Target, glutaredoxin-1 from Tylenchina: MSDAKSFVDEKIQKYKVAVFSKSYCPFCHKAKNALESFSYKPNAFYWLEIEERPDCQEIQDYLHSITGGRSVPRVFVGGKFFGGGDDTAAAHKNGNLQKTLEGVGALQ

Starting binder, a nanobody (VHH): EVQLVESGGGLVQPGRSLTLSCAASGFITSDYILGWYRQAPGKQRELVAAIYQGVTFIADSVKGRFTISRDNAKNSIYLQMNSLRPEDTALYYCAAVNIESDRRYWGQGTQVTVSS

This is the structural model for those sequences.
């Protein structure tokens, strides 16, 4: 069992929203703009920039194995993969992001 | 190796516009994120704008005043800077980031000075 698997799984399970990101990626900023339009309960929202971590590749490999993609962002809501940057922005525009966040109890 | 050459910097009055250009050489694929950073004296380098596969990011501090574009035929990106303010004074760097390796390539920078 890899350290990356344990690390990622812990964050996904602990937080209502968990996002793995790289700070230079426009798609990550797109997801961030959508998600930060809401107000979250304490300890509901986790955001990690992974590009400077020594285990970055291992994290991306594990994320690929559980989501089908290595790309960032990888957005998880309620312990389940929600989507990438485009998925998150589209869901924000059509109201589905709010419904999902309400449904898992993430919002204040 | 990717090489980046900036141009278009200079001294301008507040409220005026400048266009920065960055010509990329070497092999640039759709897997590269291209962007502009700036570093003012005594401050950390900050991301100003980036473009990747047609999606753009513009930093909040310059949103509504700066735009980024890419010309694939010329392998170039541009930063259009409108309504310039003294606080935009900085050394502006073009950057390319390989999304697989996270390796960053930097230009030498072009100075923008906004002063009356």
């Amino acid at each position: 069992m890899s350290d990356a698997k344990s690390f990622v799984d812990e964050k996904i399970q602990k937080y209502k929203v968990a996002v793995f990101s790289k700070s230079y990626c426009p798609f990550c900023h797109k997801a961030k703009n959508a998600l930060e339009s809401f107000s979250y309960k304490p300890n509901a929202f986790y955001w990690l920039e992974i590009e400077e971590r020594p285990d970055c590749q291992e994290i991306q490999d594990y994320l690929h194995s559980i989501t089908g993609g290595r790309s960032v962002p990888r957005v998880f809501v309620g312990g389940k993969f929600f989507g990438g940057g485009d998925d998150t922005a589209a869901a924000h525009k059509n109201g589905n992001l709010q419904k999902t966040l309400e449904g898992v109890g993430a919002l204040q | 190796e990717v090489q980046l050459v900036e141009s278009g910097g200079g001294l301008v009055q507040p409220g005026r516009s400048l266009t920065l250009s960055c010509a990329a050489s070497g092999f640039i694929t759709s897997d590269y994120i291209l962007g502009w950073y700036r570093q003012a004296p005594g401050k950390q380098r900050e991301l100003v704008a980036a473009i990747y596969q047609g999606v753009t990011f513009i930093a909040d501090s310059v949103k509504g005043r700066f735009t980024i574009s890419r010309d694939n035929a010329k392998n170039s990106i541009y930063l259009q800077m409108n309504s310039l303010r003294p606080e935009d004074t900085a050394l502006y760097y073009c950057a390319a980031v390989n999304i697989e390796s996270d390796r960053r390539y930097w230009g030498q920078g072009t100075q923008v000075t906004v002063s009356s």

The site centred on the target's K22, S23, Y24 and C25 loop and the helix that follows it, carrying P26, F27, H29 and K30. Around these lay loop residues E51, E52 and V72 and helical residues C56, Q57 and Q60. Numbering is sequential along each chain and follows no antibody scheme.

In the starting binder, I33 in CDR1 lay against target Y24, C25 and P26. In CDR2, A50, Y52, V55 and F57 gathered around target P26, with Y52 and V55 also reaching target F27, and F57 reaching target H29. In CDR3, V97 touched target Y24, while E100, D102 and R104 made polar contacts.

Every structure here was computed rather than measured, and each effect on binding reflects how a structure prediction model rated the interface. Each trial mutated the template, meaning the best binder so far.

Trial 1 made Y52V in CDR2, and predicted binding was unchanged. Valine kept the tyrosine's contacts with target P26 and F27, suggesting that a small nonpolar side chain could serve this patch about as well as a ring. Elsewhere, binder R104 lost its salt bridge to target E51. The starting design remained the template.

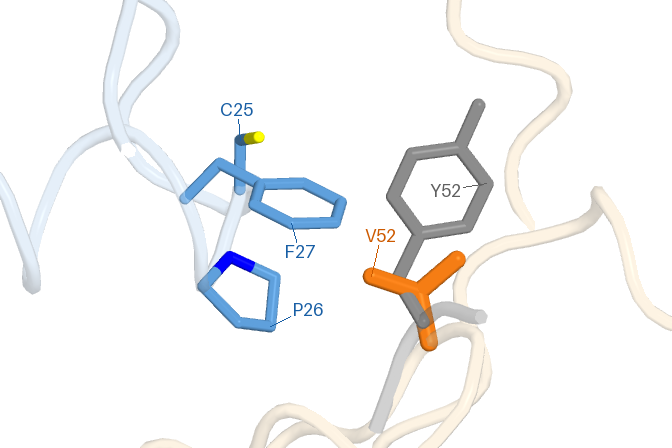
Y52V beside target C25, P26 and F27, with the old side chain in gray, the new one in orange and target residues in blue. Dashes in these pictures mark polar contacts in a single prediction; only those that persist from model to model count as bonds in the text.

Trial 2, D102S in CDR3, was predicted to be harmless. The aspartate had rested against target K22, formed a salt bridge with it and hydrogen-bonded to target Y24. Serine made only a hydrogen bond to that lysine. Binder S101 gained a backbone hydrogen bond to target Q57, and binder R104 switched from target E51 to E52, which may have offset the loss. The mutation was not kept.

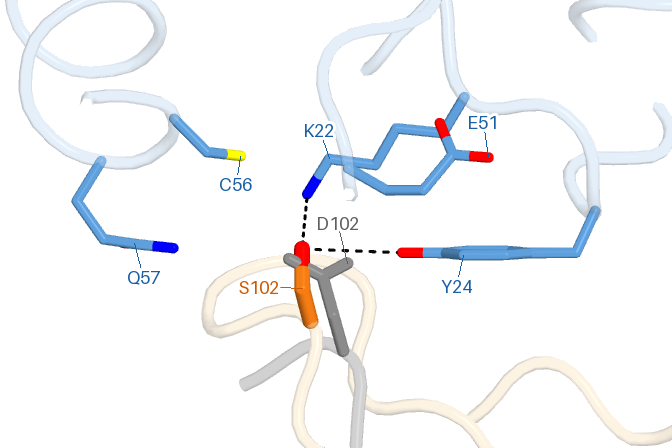
D102S with target K22, Y24, E51 and Q57.

In trial 3, V97L in CDR3 left predicted binding about the same. The longer leucine met the ring of target Y24 as valine had, and binder R104 added a salt bridge to target E52. The template stood.

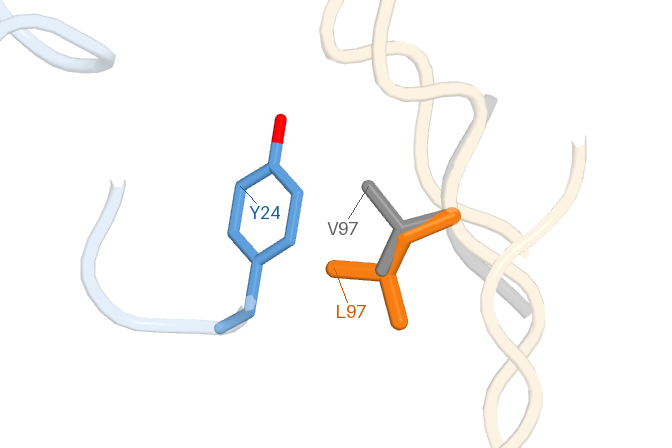
V97L next to target Y24.

Trial 4 combined I51V in CDR2 with D102S and matched the template in silico. Binder position 51 only grazed target P26 with either side chain, and S102 again replaced the salt bridge to target K22 with a hydrogen bond. Binder R104 traded target E51 for E52 and settled against target Y24. Neither mutation was carried forward.

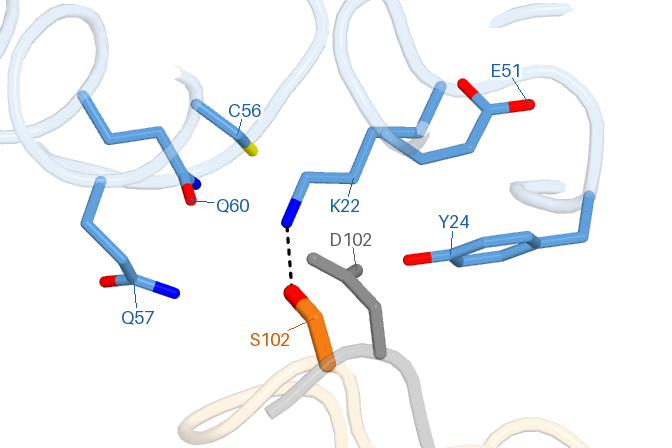
D102S among target K22, Y24, E51, Q57 and Q60.

Trial 5 paired V97I with E100D, both in CDR3, and predicted binding improved. I97 still contacted target Y24, D100 retained the backbone hydrogen bond to target Q57, and binder R104 gained a salt bridge to target E52. Isoleucine adds a carbon while keeping valine's branching near the backbone, so it may have fitted the tyrosine more closely, or the shorter acid may have suited the loop. The contacts did not settle this, and the same new salt bridge had brought no benefit in trial 3. Both mutations entered the template.

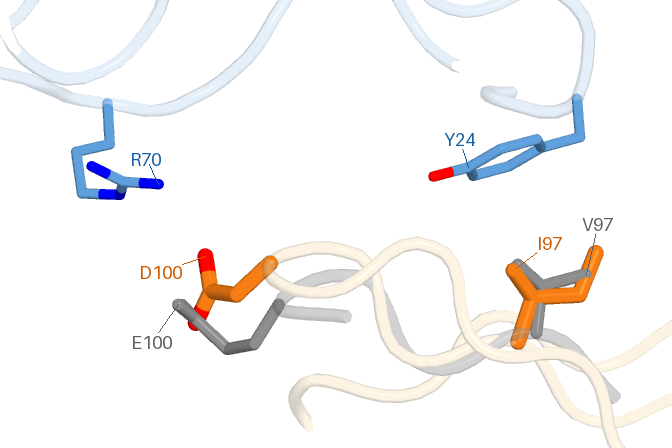
V97I and E100D with target Y24 and R70.

Trial 6, with V55I in CDR2 and R104N in CDR3, was predicted to bind far more weakly. The binder shifted on the target, and I55 lost the hold that valine had on target P26 and F27. N104 hydrogen-bonded to target Y24 in place of the arginine's salt bridge to target E52. Binder I33 slid from target Y24 and C25 to F27, binder Y52 left target P26, and framework Y37 engaged target Y24. The new contacts apparently did not repay the disturbed packing, though either mutation could have caused the shift. Both were dropped.

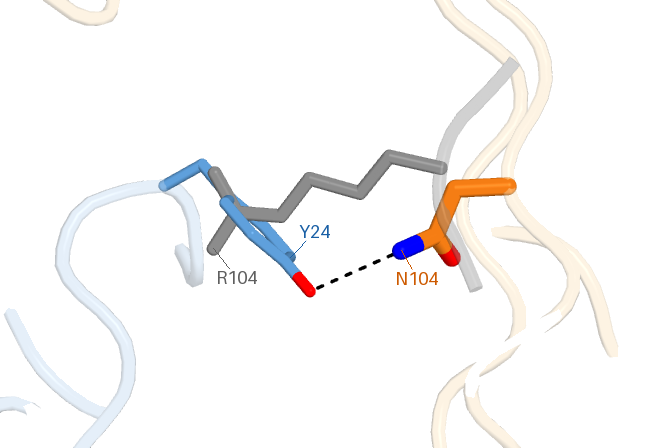
R104N near target Y24, with the old binder laid onto the new pose.

Trial 7 introduced I33M in CDR1 and V55Y in CDR2, and it underperformed badly in silico. M33 kept target Y24 and P26 but lost C25. Y55 gave up target P26 and lay against target F27 and K30. Binder D100 gained a backbone hydrogen bond to target K22 and a salt bridge to target R70. Longer side chains may have fitted poorly around the target's proline, but their effects were not separated. The template was retained.

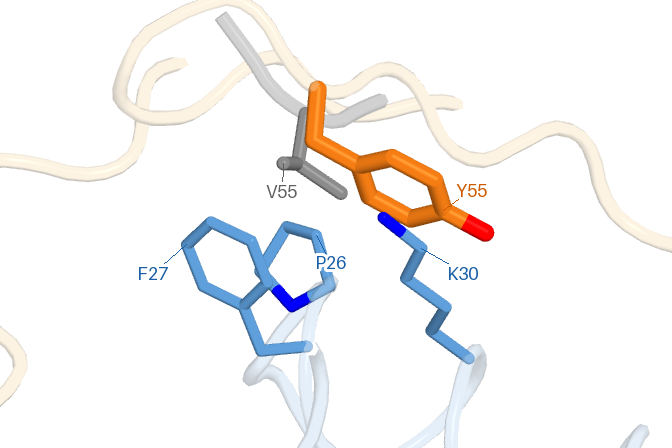
V55Y with target P26, F27 and K30.

In trial 8, F57Y in CDR2 and I99Y in CDR3 together reduced predicted binding. Y57 preserved the contacts with target P26 and H29. Binder I99 had lain against target Y24 and C25 and made a backbone hydrogen bond to target K22. Y99 kept that bond and the C25 contact, but left target Y24 for S71 and V72, hydrogen-bonding to the latter's backbone. The larger ring may have been a poor fit beside the target loop. The pair was discarded.

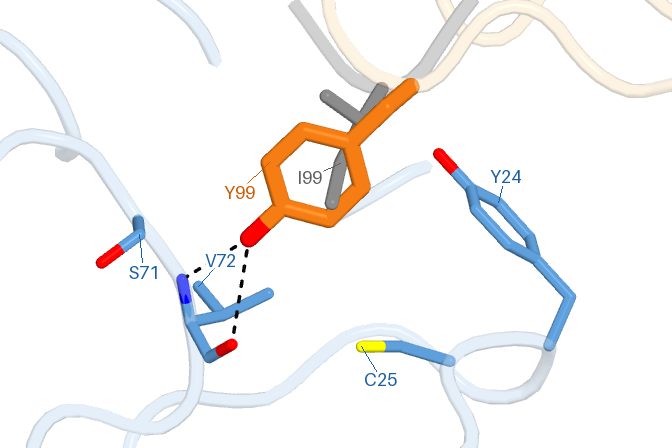
I99Y with target Y24, C25, S71 and V72.

Trial 9 combined F57Y with I99A, and predicted binding held level. Y57 behaved as before, while A99 kept only the backbone hydrogen bond to target K22. Binder Y52 gained target C25, binder Q53 gained target F27, and binder D100 formed a salt bridge with target R70, although binder I33 lost target P26. Because trials 8 and 9 shared F57Y, the earlier reduction pointed to tyrosine at 99, more plausibly through its bulk than through the lost contact with target Y24. The template stayed.

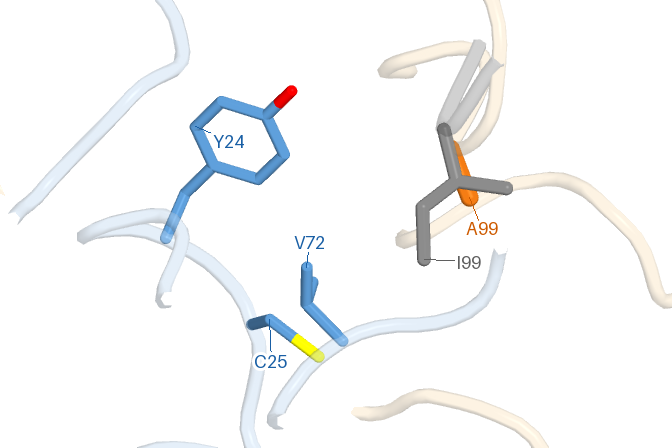
I99A with target Y24, C25 and V72.

Trial 10, carrying D102F and R104V in CDR3, was expected to be a much weaker binder. In the template, D102 formed a salt bridge with target K22 and a hydrogen bond with target Y24, and R104 paired with target E52. The variant could not be placed reliably on the target, so its contacts were unknown. Two nonpolar replacements probably suited this charged edge poorly, and neither was kept.

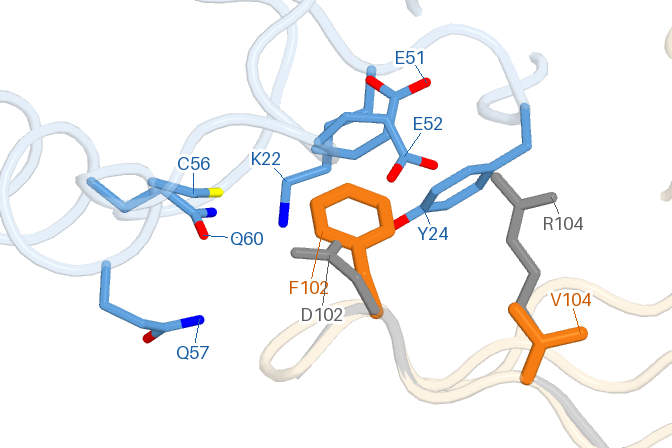
D102F and R104V laid onto the earlier design's pose, near target K22, Y24, E51 and E52.

Trial 11 made I33V in CDR1, and the variant was predicted to bind much more tightly. Valine, one carbon smaller, stayed on target Y24 and P26 but no longer touched C25. Binder Q53 gained a contact with target F27. The shorter side chain may have let neighbouring CDR2 settle more comfortably on the helix, although such small contact changes did not fully explain so large a gain. I33V joined V97I and E100D in the template.

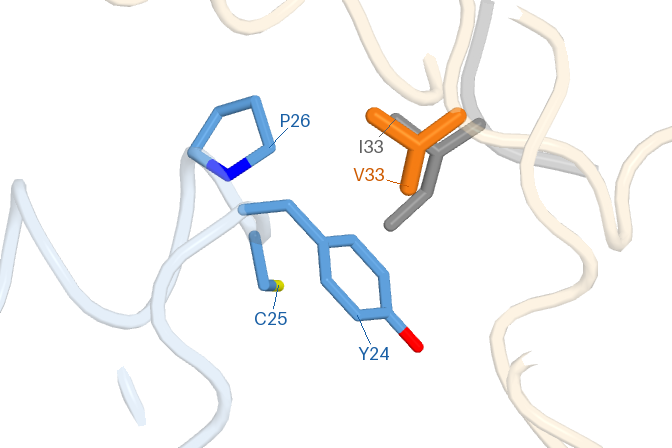
I33V against target Y24, C25 and P26.

Trial 12 tested F57Y alone, which was predicted to be harmless. Either ring contacted target P26 and H29, and the added hydroxyl found no evident partner. This agreed with the reading of trial 8, but the mutation was not adopted.

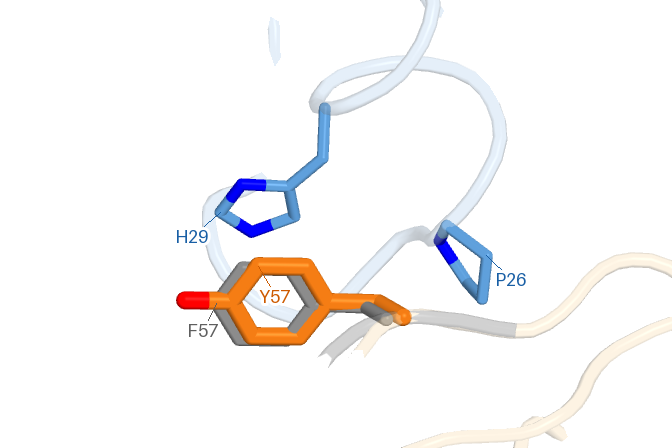
F57Y beside target P26 and H29.

With Y32M in CDR1, trial 13 showed no real change in predicted binding. Neither side chain made lasting contact with the target. New backbone hydrogen bonds, from binder I99 to target Y24 and from binder D100 to target K22, brought no apparent advantage, and the template was kept.

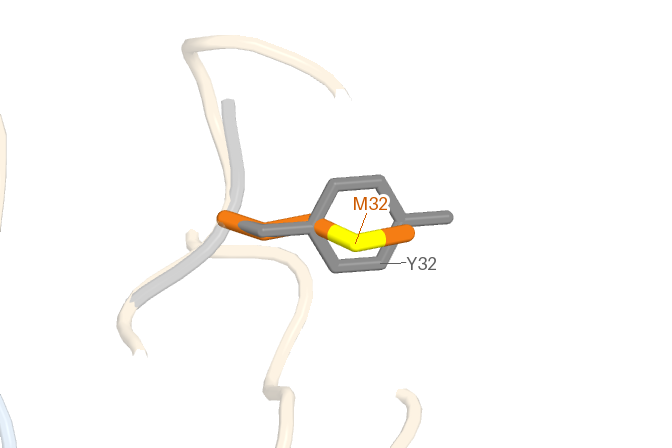
Y32M, with no target residue close enough to be drawn.

Trial 14 joined T56L in CDR2 to R104W in CDR3, a pair predicted to be very harmful. Binder position 56 only brushed target P26 before and after. R104 in this template lay loosely near target Y24, E51 and E52, whereas tryptophan pressed against Y24. Binder Q53 also lost target F27. Replacing a positive charge near two glutamates with a bulky ring could explain the result, but T56L could not be excluded. Both were set aside.

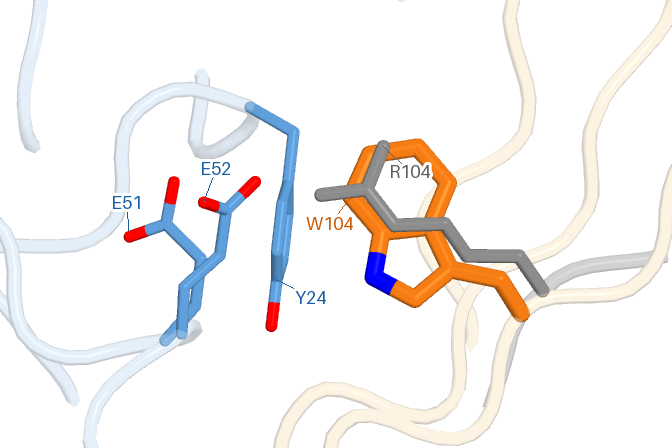
R104W with target Y24, E51 and E52.

In trial 15, I97W in CDR3 underperformed the template in silico. Tryptophan contacted target Y24 just as isoleucine had, so the contacts alone gave no explanation. Since valine, leucine and isoleucine had all been accommodated here, the rigid indole was probably too large. I97 was retained.

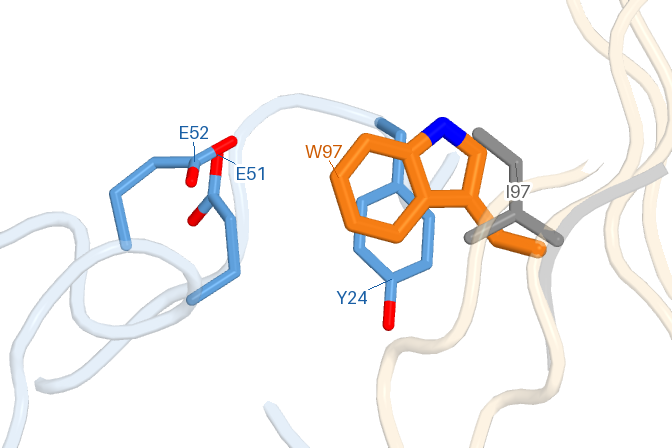
I97W with target Y24, E51 and E52.

Trial 16 made D100E and D102F in CDR3, and predicted binding fell sharply. E100 formed a salt bridge with target R70 in place of the backbone hydrogen bond to target Q57. F102 lay against target K22, C56, Q57 and Q60, but lacked the aspartate's salt bridge to K22 and hydrogen bond to Y24. Binder I99 also lost target Y24. D102F had now appeared in two large predicted losses, suggesting that nonpolar packing could not replace polar bonding here, though it was never tested alone. Neither mutation was kept.

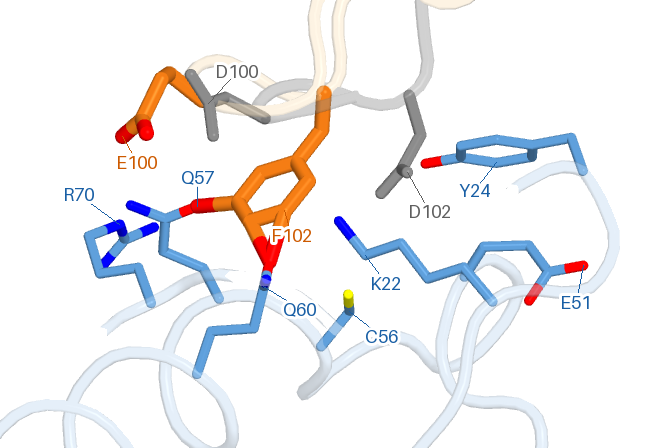
D100E and D102F with target K22, Y24, C56, Q57, Q60 and R70.

The best design came from trial 11 and carried I33V, V97I and E100D. It was predicted to bind much more tightly than the start, with a confidently modelled interface.

Final binder: EVQLVESGGGLVQPGRSLTLSCAASGFITSDYVLGWYRQAPGKQRELVAAIYQGVTFIADSVKGRFTISRDNAKNSIYLQMNSLRPEDTALYYCAAINIDSDRRYWGQGTQVTVSS

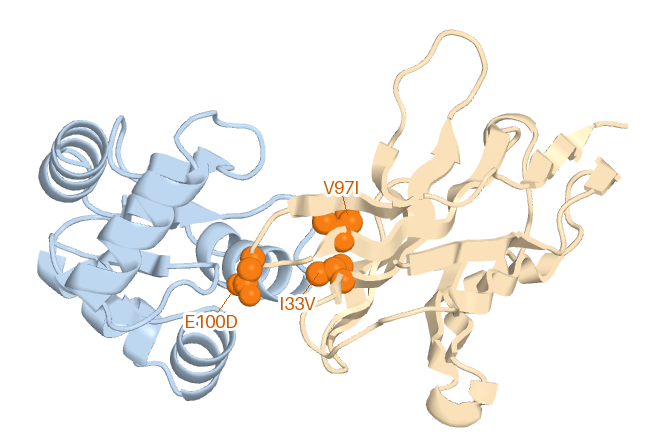
The whole final complex, with the target in pale blue, the binder in pale orange and side chains that differ from the start as orange spheres.

Overall, the predictions favored compact nonpolar packing over target Y24, C25, P26 and F27. Valine at binder position 33 gave the clearest gain. Binder A50, Y52, Q53, V55 and F57 covered the start of the target helix, with valine tolerated at 52 and tyrosine at 57. Binder I97, I99 and framework L47 surrounded target Y24. Position 97 did best with a medium aliphatic side chain, isoleucine having been predicted to help together with aspartate at 100, while 99 tolerated alanine. Facing target K22, the predictions favored a small polar residue at binder 102, either aspartate or serine.

They argued against bulky aromatics at binder positions 97 and 99. On the less certain evidence of paired mutations, they also favored keeping valine at 55 and arginine at 104, near the target's glutamates, and avoiding methionine at 33 and phenylalanine at 102.